# Side-chain swaps in a nanobody against a YgiT-type zinc finger protein

The target is a YgiT-type zinc finger protein from Myxococcota.

Target sequence: MTGKKKPLSARAQRREAERAAVKHVRDRERLASLEPGGSPERPIAITSASEVEVAARGMPCARCSGEVRVDEHLAETVGTSRLRIARVVCPACGARRSIYFRLGAGLPN

Starting nanobody: DVQLVESGGGLVQAGGSLRLSCAASGFTLSEYNVYWGRQAPGKGREWVSGIFWVGNFKYYADSVKGRFTISRDNAKNTLYLQMNNLKPEDTALYYCARTDKYFPGLYYWGQGTQVTVSS

A model of the two together, with the target as the first chain:
């Protein structure tokens, strides 16, 4: 007898919002890798290895925007670039990523 | 309302210089990571330079390093890009972008200012 042509229920609306939020999280993570510091091709300039932790904390978690903690600090040479890599973890959500820095060649400015 | 207004573009011969300005309103520029990006006709966007609110660390793309200098004037709430030794490859629409405080993949940006470098 009764046909129901109603908008989505509150529960169904919440599930749609949750699926959209998950997709937006993945998009944010992908976009974060394209930002300065997000890949080995886009390192942030530093003059001292001691600056890595300070600089990395200025780059919020790509997933939840929380302040990250540096879990590892690695040094690598890629071609002629001296890279420092901060592997960070978000204490709030557990997400991890790498942030890339270039240590200068020894000439200040 | 968050607003970013770029200026200072124009036509310049190769080897010349320009200084771009980005006047910010609706927020304090020094509280955010802010970037200069550019887009050449028919090409994707690329980040050219950036300045970070933490420690004022800076980023330069390899293609502009040594030629471009980013700076910020906090009293004027304005971001600058000094571009020296310009090359035809630098021809693009230049725009400034503010990151979102909570989501680094989201941006507010202006309409941009055109830079054209003739050979």
């Amino acid at each position: 007898m009764t046909g129901k042509k109603k908008p989505l229920s509150a529960r169904a609306q919440r599930r749609e919002a949750e699926r959209a939020a998950v997709k937006h999280v993945r998009d944010r993570e992908r976009l974060a890798s394209l930002e300065p510091g997000g890949s080995p091709e886009r390192p942030i300039a530093i003059t001292s290895a001691s600056e890595v932790e300070v600089a990395a904390r200025g780059m919020p978690c790509a997933r939840c925007s929380g302040e990250v903690r540096v879990d590892e600090h690695l040094a690598e040479t890629v071609g002629t670039s001296r890279l420092r890599i901060a592997r960070v973890v978000c204490p709030a959500c557990g997400a991890r990523r790498s942030i890339y820095f270039r240590l200068g060649a020894g000439l200040p400015n | 309302d968050v607003q970013l207004v770029e200026s200072g573009g124009g036509l310049v011969q190769a080897g010349g210089s320009l200084r771009l300005s980005c006047a910010a309103s609706g927020f304090t520029l020094s509280e955010y990571n802010v970037y200069w990006g550019r887009q050449a006709p028919g090409k994707g966007r690329e980040w050219v330079s950036g300045i970070f609110w933490v420690g004022n660390f800076k980023y330069y793309a390899d293609s502009v390093k040594g030629r471009f200098t980013i700076s910020r004037d906090n009293a004027k709430n304005t971001l600058y890009l000094q571009m020296n030794n310009l090359k035809p490859e630098d021809t693009a629409l230049y725009y400034c972008a503010r990151t979102d405080k909570y989501f680094p993949g989201l941006y507010y940006w202006g309409q941009g200012t055109q830079v054209t470098v003739s050979s």

The target's site combines a strand (I44 to I46), helical surfaces (around R28 and from E51 to G58) and loops (including E35, P36 and M59 to S65). Numbering runs sequentially along each chain, without an antibody scheme.

All structures and binding outcomes here are predicted, not measured. Each design is made from, and compared with, the best so far, called the working design.

## V54Y and Y59M

In CDR2, binder V54 rests against target V54 and G58, and Y59 against target P36 and R42. The design ranks worse. No reliable pose emerges, but tyrosine may crowd the helix, or methionine may poorly replace a flat ring.

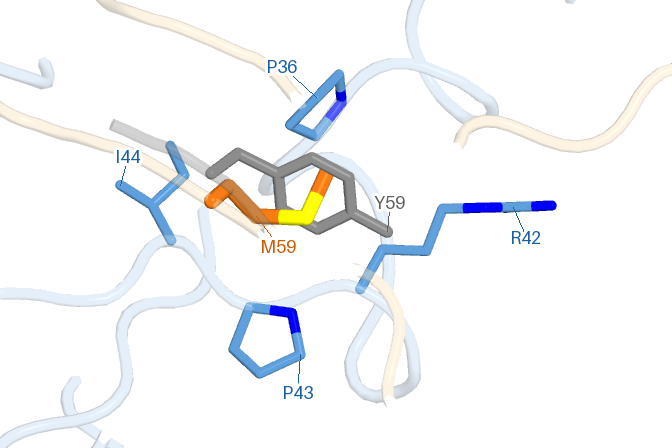
Y59M, old side chain gray and new orange, with target P36, R42 and I44 in blue. Here and below, any dashes link polar atoms that lie close in one sampled model; a bond that most other predictions lack is treated as absent in the text.

## F103H and P104N

In CDR3, F103 lies against target R28 and hydrogen-bonds through its backbone to target S65, while P104 meets target A62. Predicted binding is weaker, and the placement uncertain. These polar replacements may sacrifice nonpolar contact and proline's rigidity.

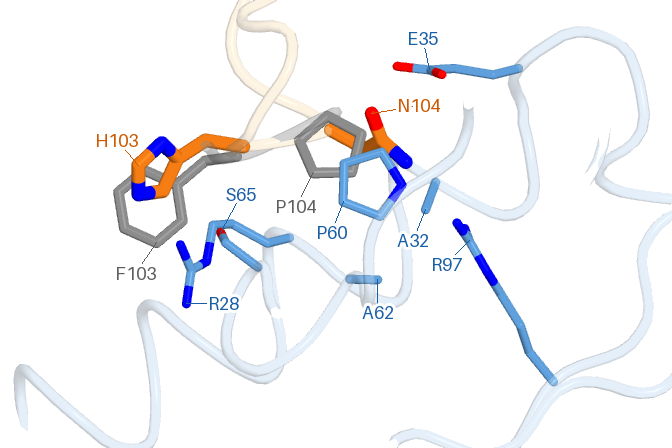
F103H and P104N near target R28, A62 and S65.

## K101I and Y102S

Binder K101 has no consistent partner, and the backbone of Y102 bonds to target S65. The pair is inferior by the score and yields no dependable pose. Serine could make the same backbone bond, so the contacts leave this unexplained.

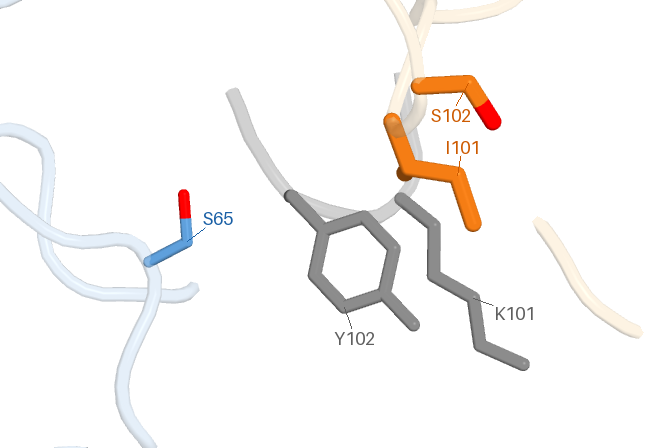
K101I and Y102S overlaid on the earlier pose, beside target S65.

## Y35W and F57E

Binder Y35 touches target E35 and P36, while F57 nestles among target I46, E51, V54 and A55. These swaps are predicted to weaken binding. The geometry is unresolved, though glutamate plausibly suits neither the hydrophobic patch nor its acidic neighbor.

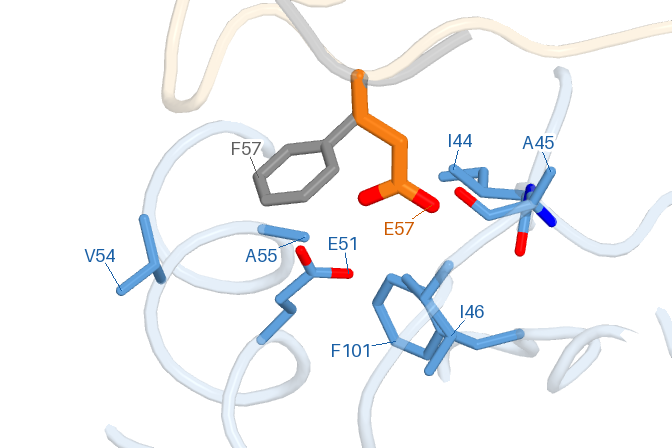
F57E overlaid on the earlier pose, among target I46, E51, V54 and A55.

## K58T, F103V and Y107H

Binder K58 pairs backbones with target A45, F103 contacts target R28 and S65, and Y107 hydrogen-bonds to target E35. The design ranks about the same and is not adopted. T58 and H107 preserve their bonds, and V103 keeps R28 but loses S65. Largely retained contacts may explain the tie.

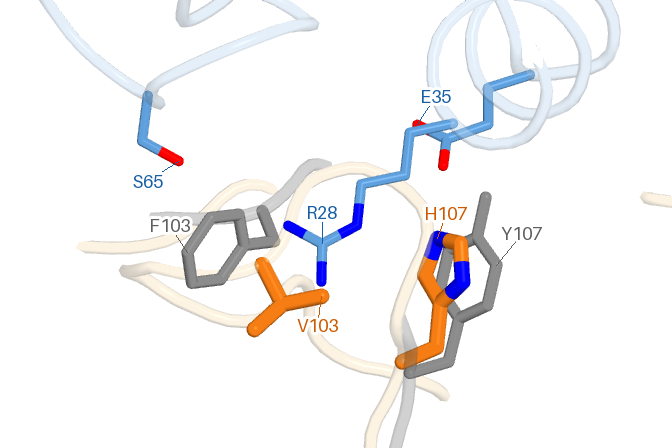
F103V and Y107H with target R28, E35 and S65.

## K58I and F103V

The same valine now accompanies isoleucine at binder 58, the backbone partner of target A45. This combination ranks worse, with no settled pose. Since F103V was tolerated before, isoleucine or the absence of H107 may be responsible.

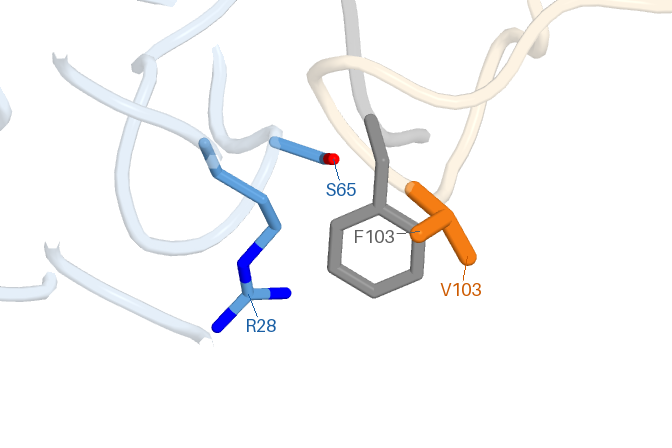
F103V with target R28 and S65.

## F52D, F103I and Y107W

Binder F52 covers target I44 and M59, F103 meets target R28, and Y107 bonds to target E35. Predicted binding weakens. The new contacts are uncertain, but burying aspartate against hydrophobic side chains is probably costly.

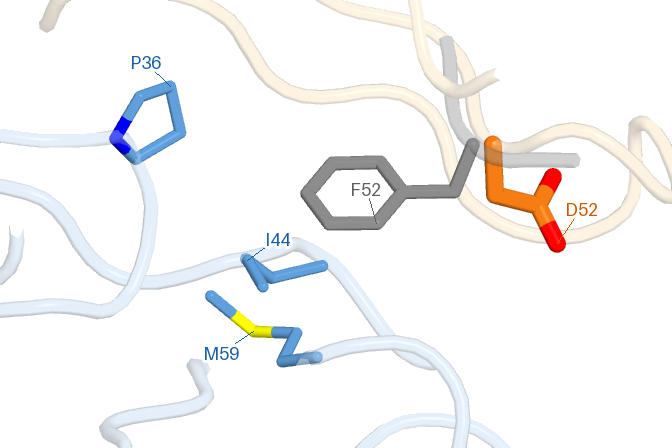
F52D overlaid on the earlier pose, near target P36, I44 and M59.

## T99S and Y107H

In CDR3, T99 makes no lasting target contact, while Y107 leans on and bonds to target E35. The design ranks far better and becomes the working design.

S99 grazes E35, and H107 keeps tyrosine's interactions. The pose shifts: binder F103 reaches target V22, P104 gains target A32 and C61, and N33 loses its bond to target G58. Smaller side chains may let CDR3 settle closer, although neither swap is tested alone.

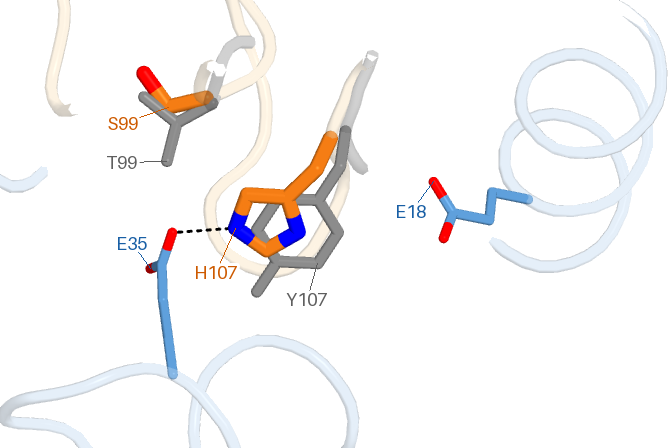
T99S and Y107H near target E18 and E35, with the old binder overlaid on the new pose.

## F52L, Y102I and H107Y

Binder F52 now touches target P36, I44 and M59, the Y102 backbone bonds to target S65, and H107 to target E35. Predicted binding is stronger, and all three swaps carry forward.

L52 retains I44 and M59, while I102 and Y107 preserve the hydrogen bonds. As the pose shifts, binder N33 regains target G58 and the K101 backbone bonds to S65. Contacts with target V22 and A32 disappear, as does a bond from binder Y35 to E35. Leucine may fit the hydrophobic patch more compactly, but the gain belongs to the combination.

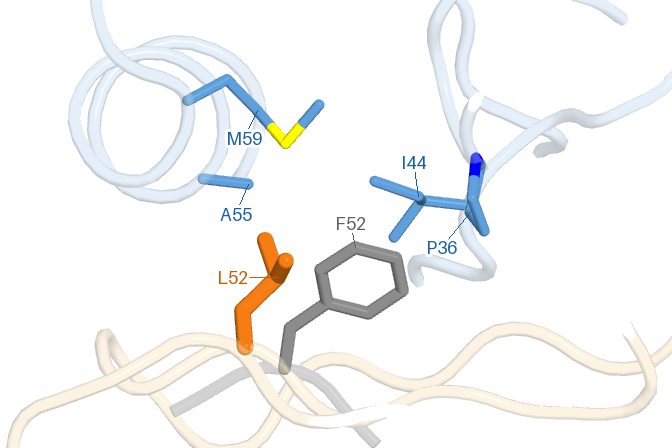
F52L with target P36, I44 and M59.

## Y35F and Y59R

Both binder tyrosines rest on target P36, and Y59 also meets target R42. The design is far inferior by the score, with no trustworthy pose. The new arginine may repel R42, and the hydroxyl of Y35 may also matter.

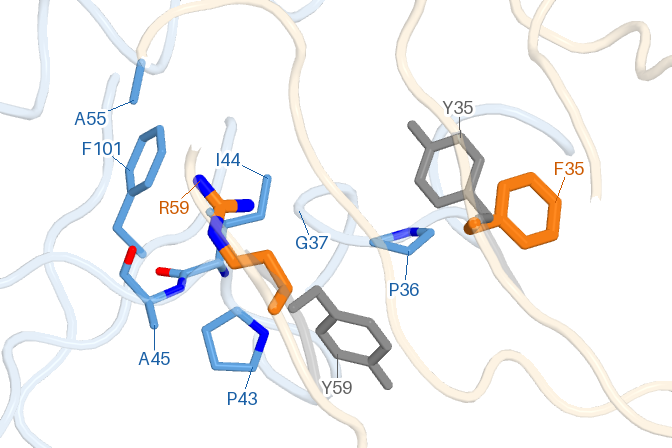
Y35F and Y59R overlaid on the earlier pose, near target P36, P43 and I44.

## N33S, Y59A and P104R

Binder N33 bonds to the target's G58 backbone, Y59 covers target P36 and R42, and P104 meets target A62 and S65. Predicted binding is much weaker, and the placement unclear. Alanine's lost surface or arginine's bulk could each contribute.

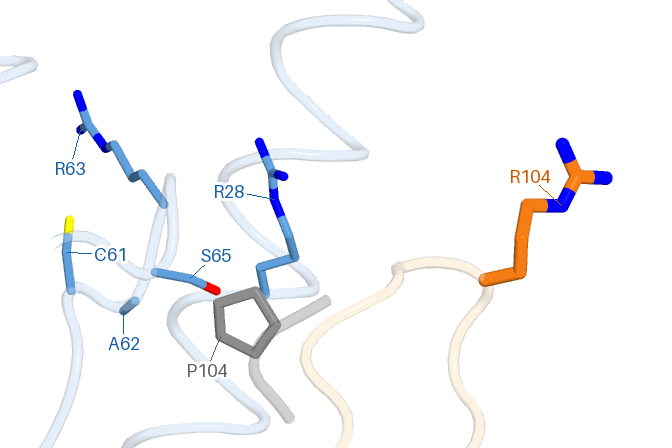
P104R overlaid on the earlier pose, near target A62, R63 and S65.

## N33S and L106K

Binder N33, the partner of target G58, changes alongside L106, which only brushes target L31. The result ranks far worse and lacks a reliable pose. Serine may be too short for the bond, or lysine unwelcome beside leucine.

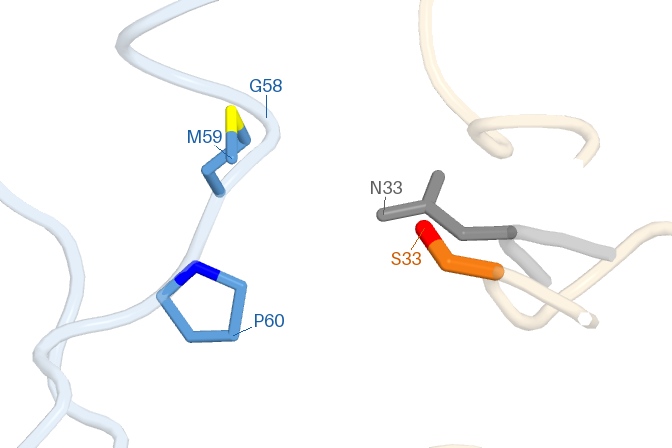
N33S with target G58, M59 and P60.

## N33W, V54Y and P104Q

Binder N33 and V54 adjoin target G58, while P104 sits against target A62 and S65. The swaps are predicted to weaken binding greatly. No clear arrangement emerges, but larger residues may not fit where the chains approach closely.

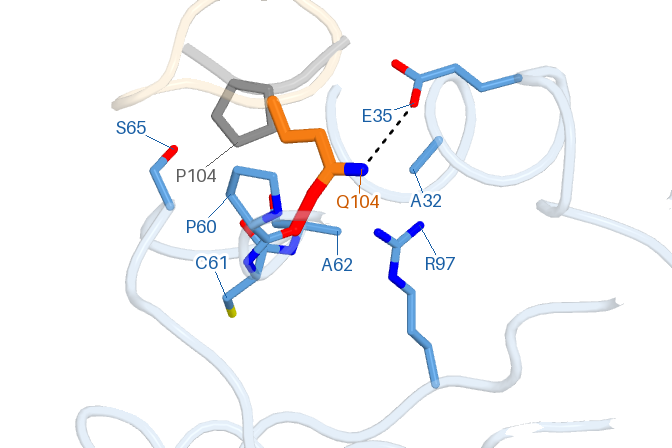
P104Q near target C61, A62 and S65.

## L52Y, F57I and F103W

Binder L52 contacts target I44 and M59, F57 fills the patch around target I46, and F103 skims target S65. This design ranks far worse, its pose undetermined. Tyrosine may overfill one hydrophobic site while isoleucine underfills the other.

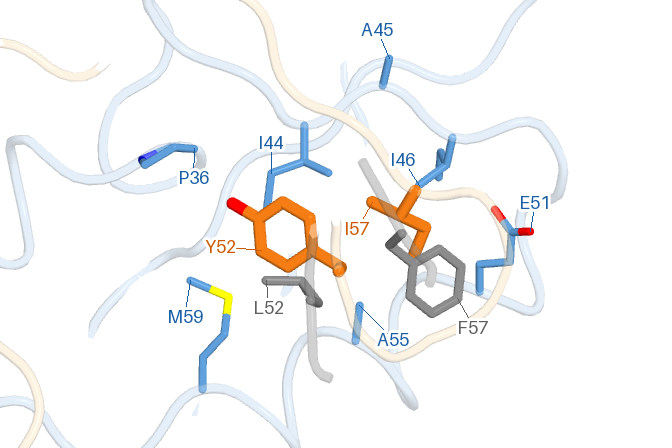
L52Y and F57I with target I44, I46, A55 and M59.

## Y59D, G105D and Y107H

Binder Y59 lies on target P36 and R42, G105 grazes target L31, and Y107 bonds to target E35. Predicted binding is far weaker, without a credible pose. H107 was tolerated earlier, so suspicion falls on the aspartates, which cost a ring and glycine's flexibility.

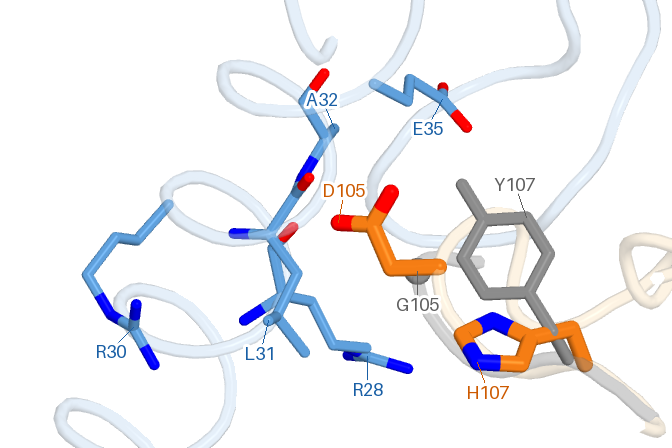
G105D and Y107H overlaid on the earlier pose, near target R28, L31 and E35.

## L52I and V54M

Binder L52 meets target I44 and M59, and binder V54 meets target V54 and G58. The design is far inferior by the score. I52 keeps its partners and adds G58, while M54 trades G58 for target R57. These contacts do not readily explain the drop, though shape may matter beyond hydrophobicity.

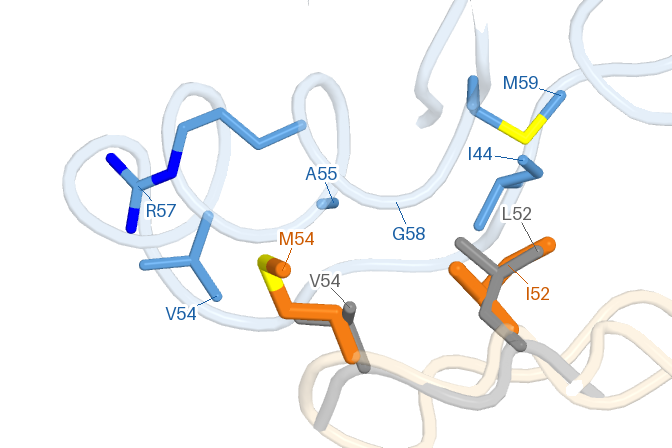
L52I and V54M with target I44, V54, R57, G58 and M59.

## L52W and P104L

Binder L52 sits against target I44 and M59, and P104 against target A62 and S65. The pair ranks far worse and cannot be placed reliably. Tryptophan may be too large, and losing proline may loosen CDR3.

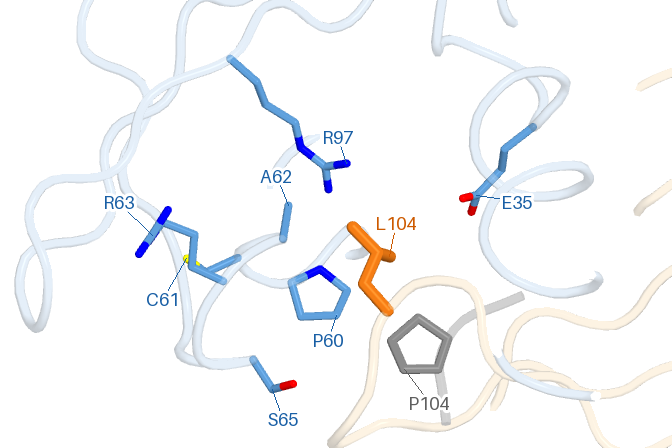
P104L near target P60, A62 and S65.

## Y59F, P104W and G105R

Binder Y59 covers target P36 and R42, P104 meets target A62 and S65, and G105 brushes target L31. Predicted binding is much weaker, with the geometry unresolved. Phenylalanine keeps the ring, so distortion of the compact proline-glycine segment seems likelier.

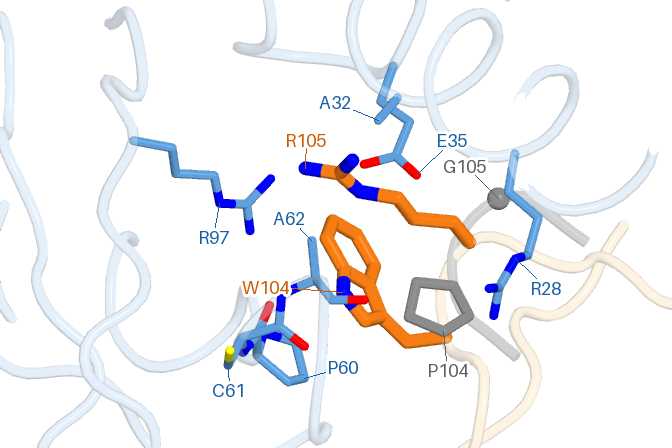
P104W and G105R near target R28, E35 and A62.

## V54S and Y107S

Binder V54 rests on target V54 and G58, while Y107 bonds to target E35. The design ranks far worse. S54 bonds to the target's V54 backbone, but S107 loses steady contact. Binder W53 gains a bond to target G58, and L106 settles against target L31. These additions apparently cannot replace valine's packing and the E35 bond.

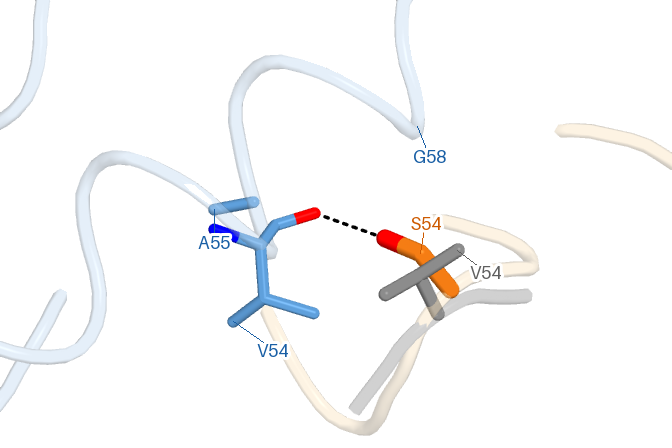
V54S with target V54, A55 and G58.

## The resulting design: F52L, T99S and Y102I

The best design carries these three net swaps, with position 107 back to tyrosine. It ranks far better than the start, and its interface is predicted with moderate confidence.

Final nanobody: DVQLVESGGGLVQAGGSLRLSCAASGFTLSEYNVYWGRQAPGKGREWVSGILWVGNFKYYADSVKGRFTISRDNAKNTLYLQMNNLKPEDTALYYCARSDKIFPGLYYWGQGTQVTVSS

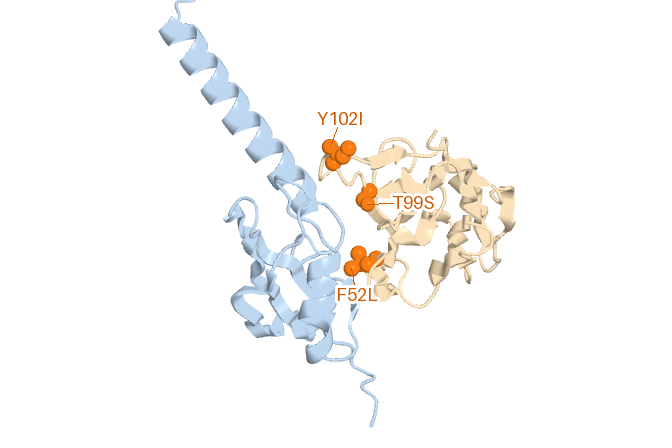
The final complex, target pale blue and binder pale orange, with side chains changed from the start as orange spheres.

## What this target wants

The predictions favor a closely fitted hydrophobic CDR2: leucine at 52 against target I44 and M59, valine at 54 against the helix, and phenylalanine at 57 beside target I46 and A55. Aromatic binder residues Y35, W47 and Y59 surround target P36.

Around that core, they favor binder N33 bonding to target G58, tyrosine or histidine at 107 reaching target E35, and a small serine at 99. Binder D62 forms a salt bridge with target R102. Binder positions 58 and 102 bond through their backbones and accept some side-chain variation, while P104 and G105 appear best retained.

Designs rank worse when they put charge at binder 52, 57 or 59, add bulk at 54, or replace P104. Because every swap came with others, these preferences remain inferences from predicted combinations.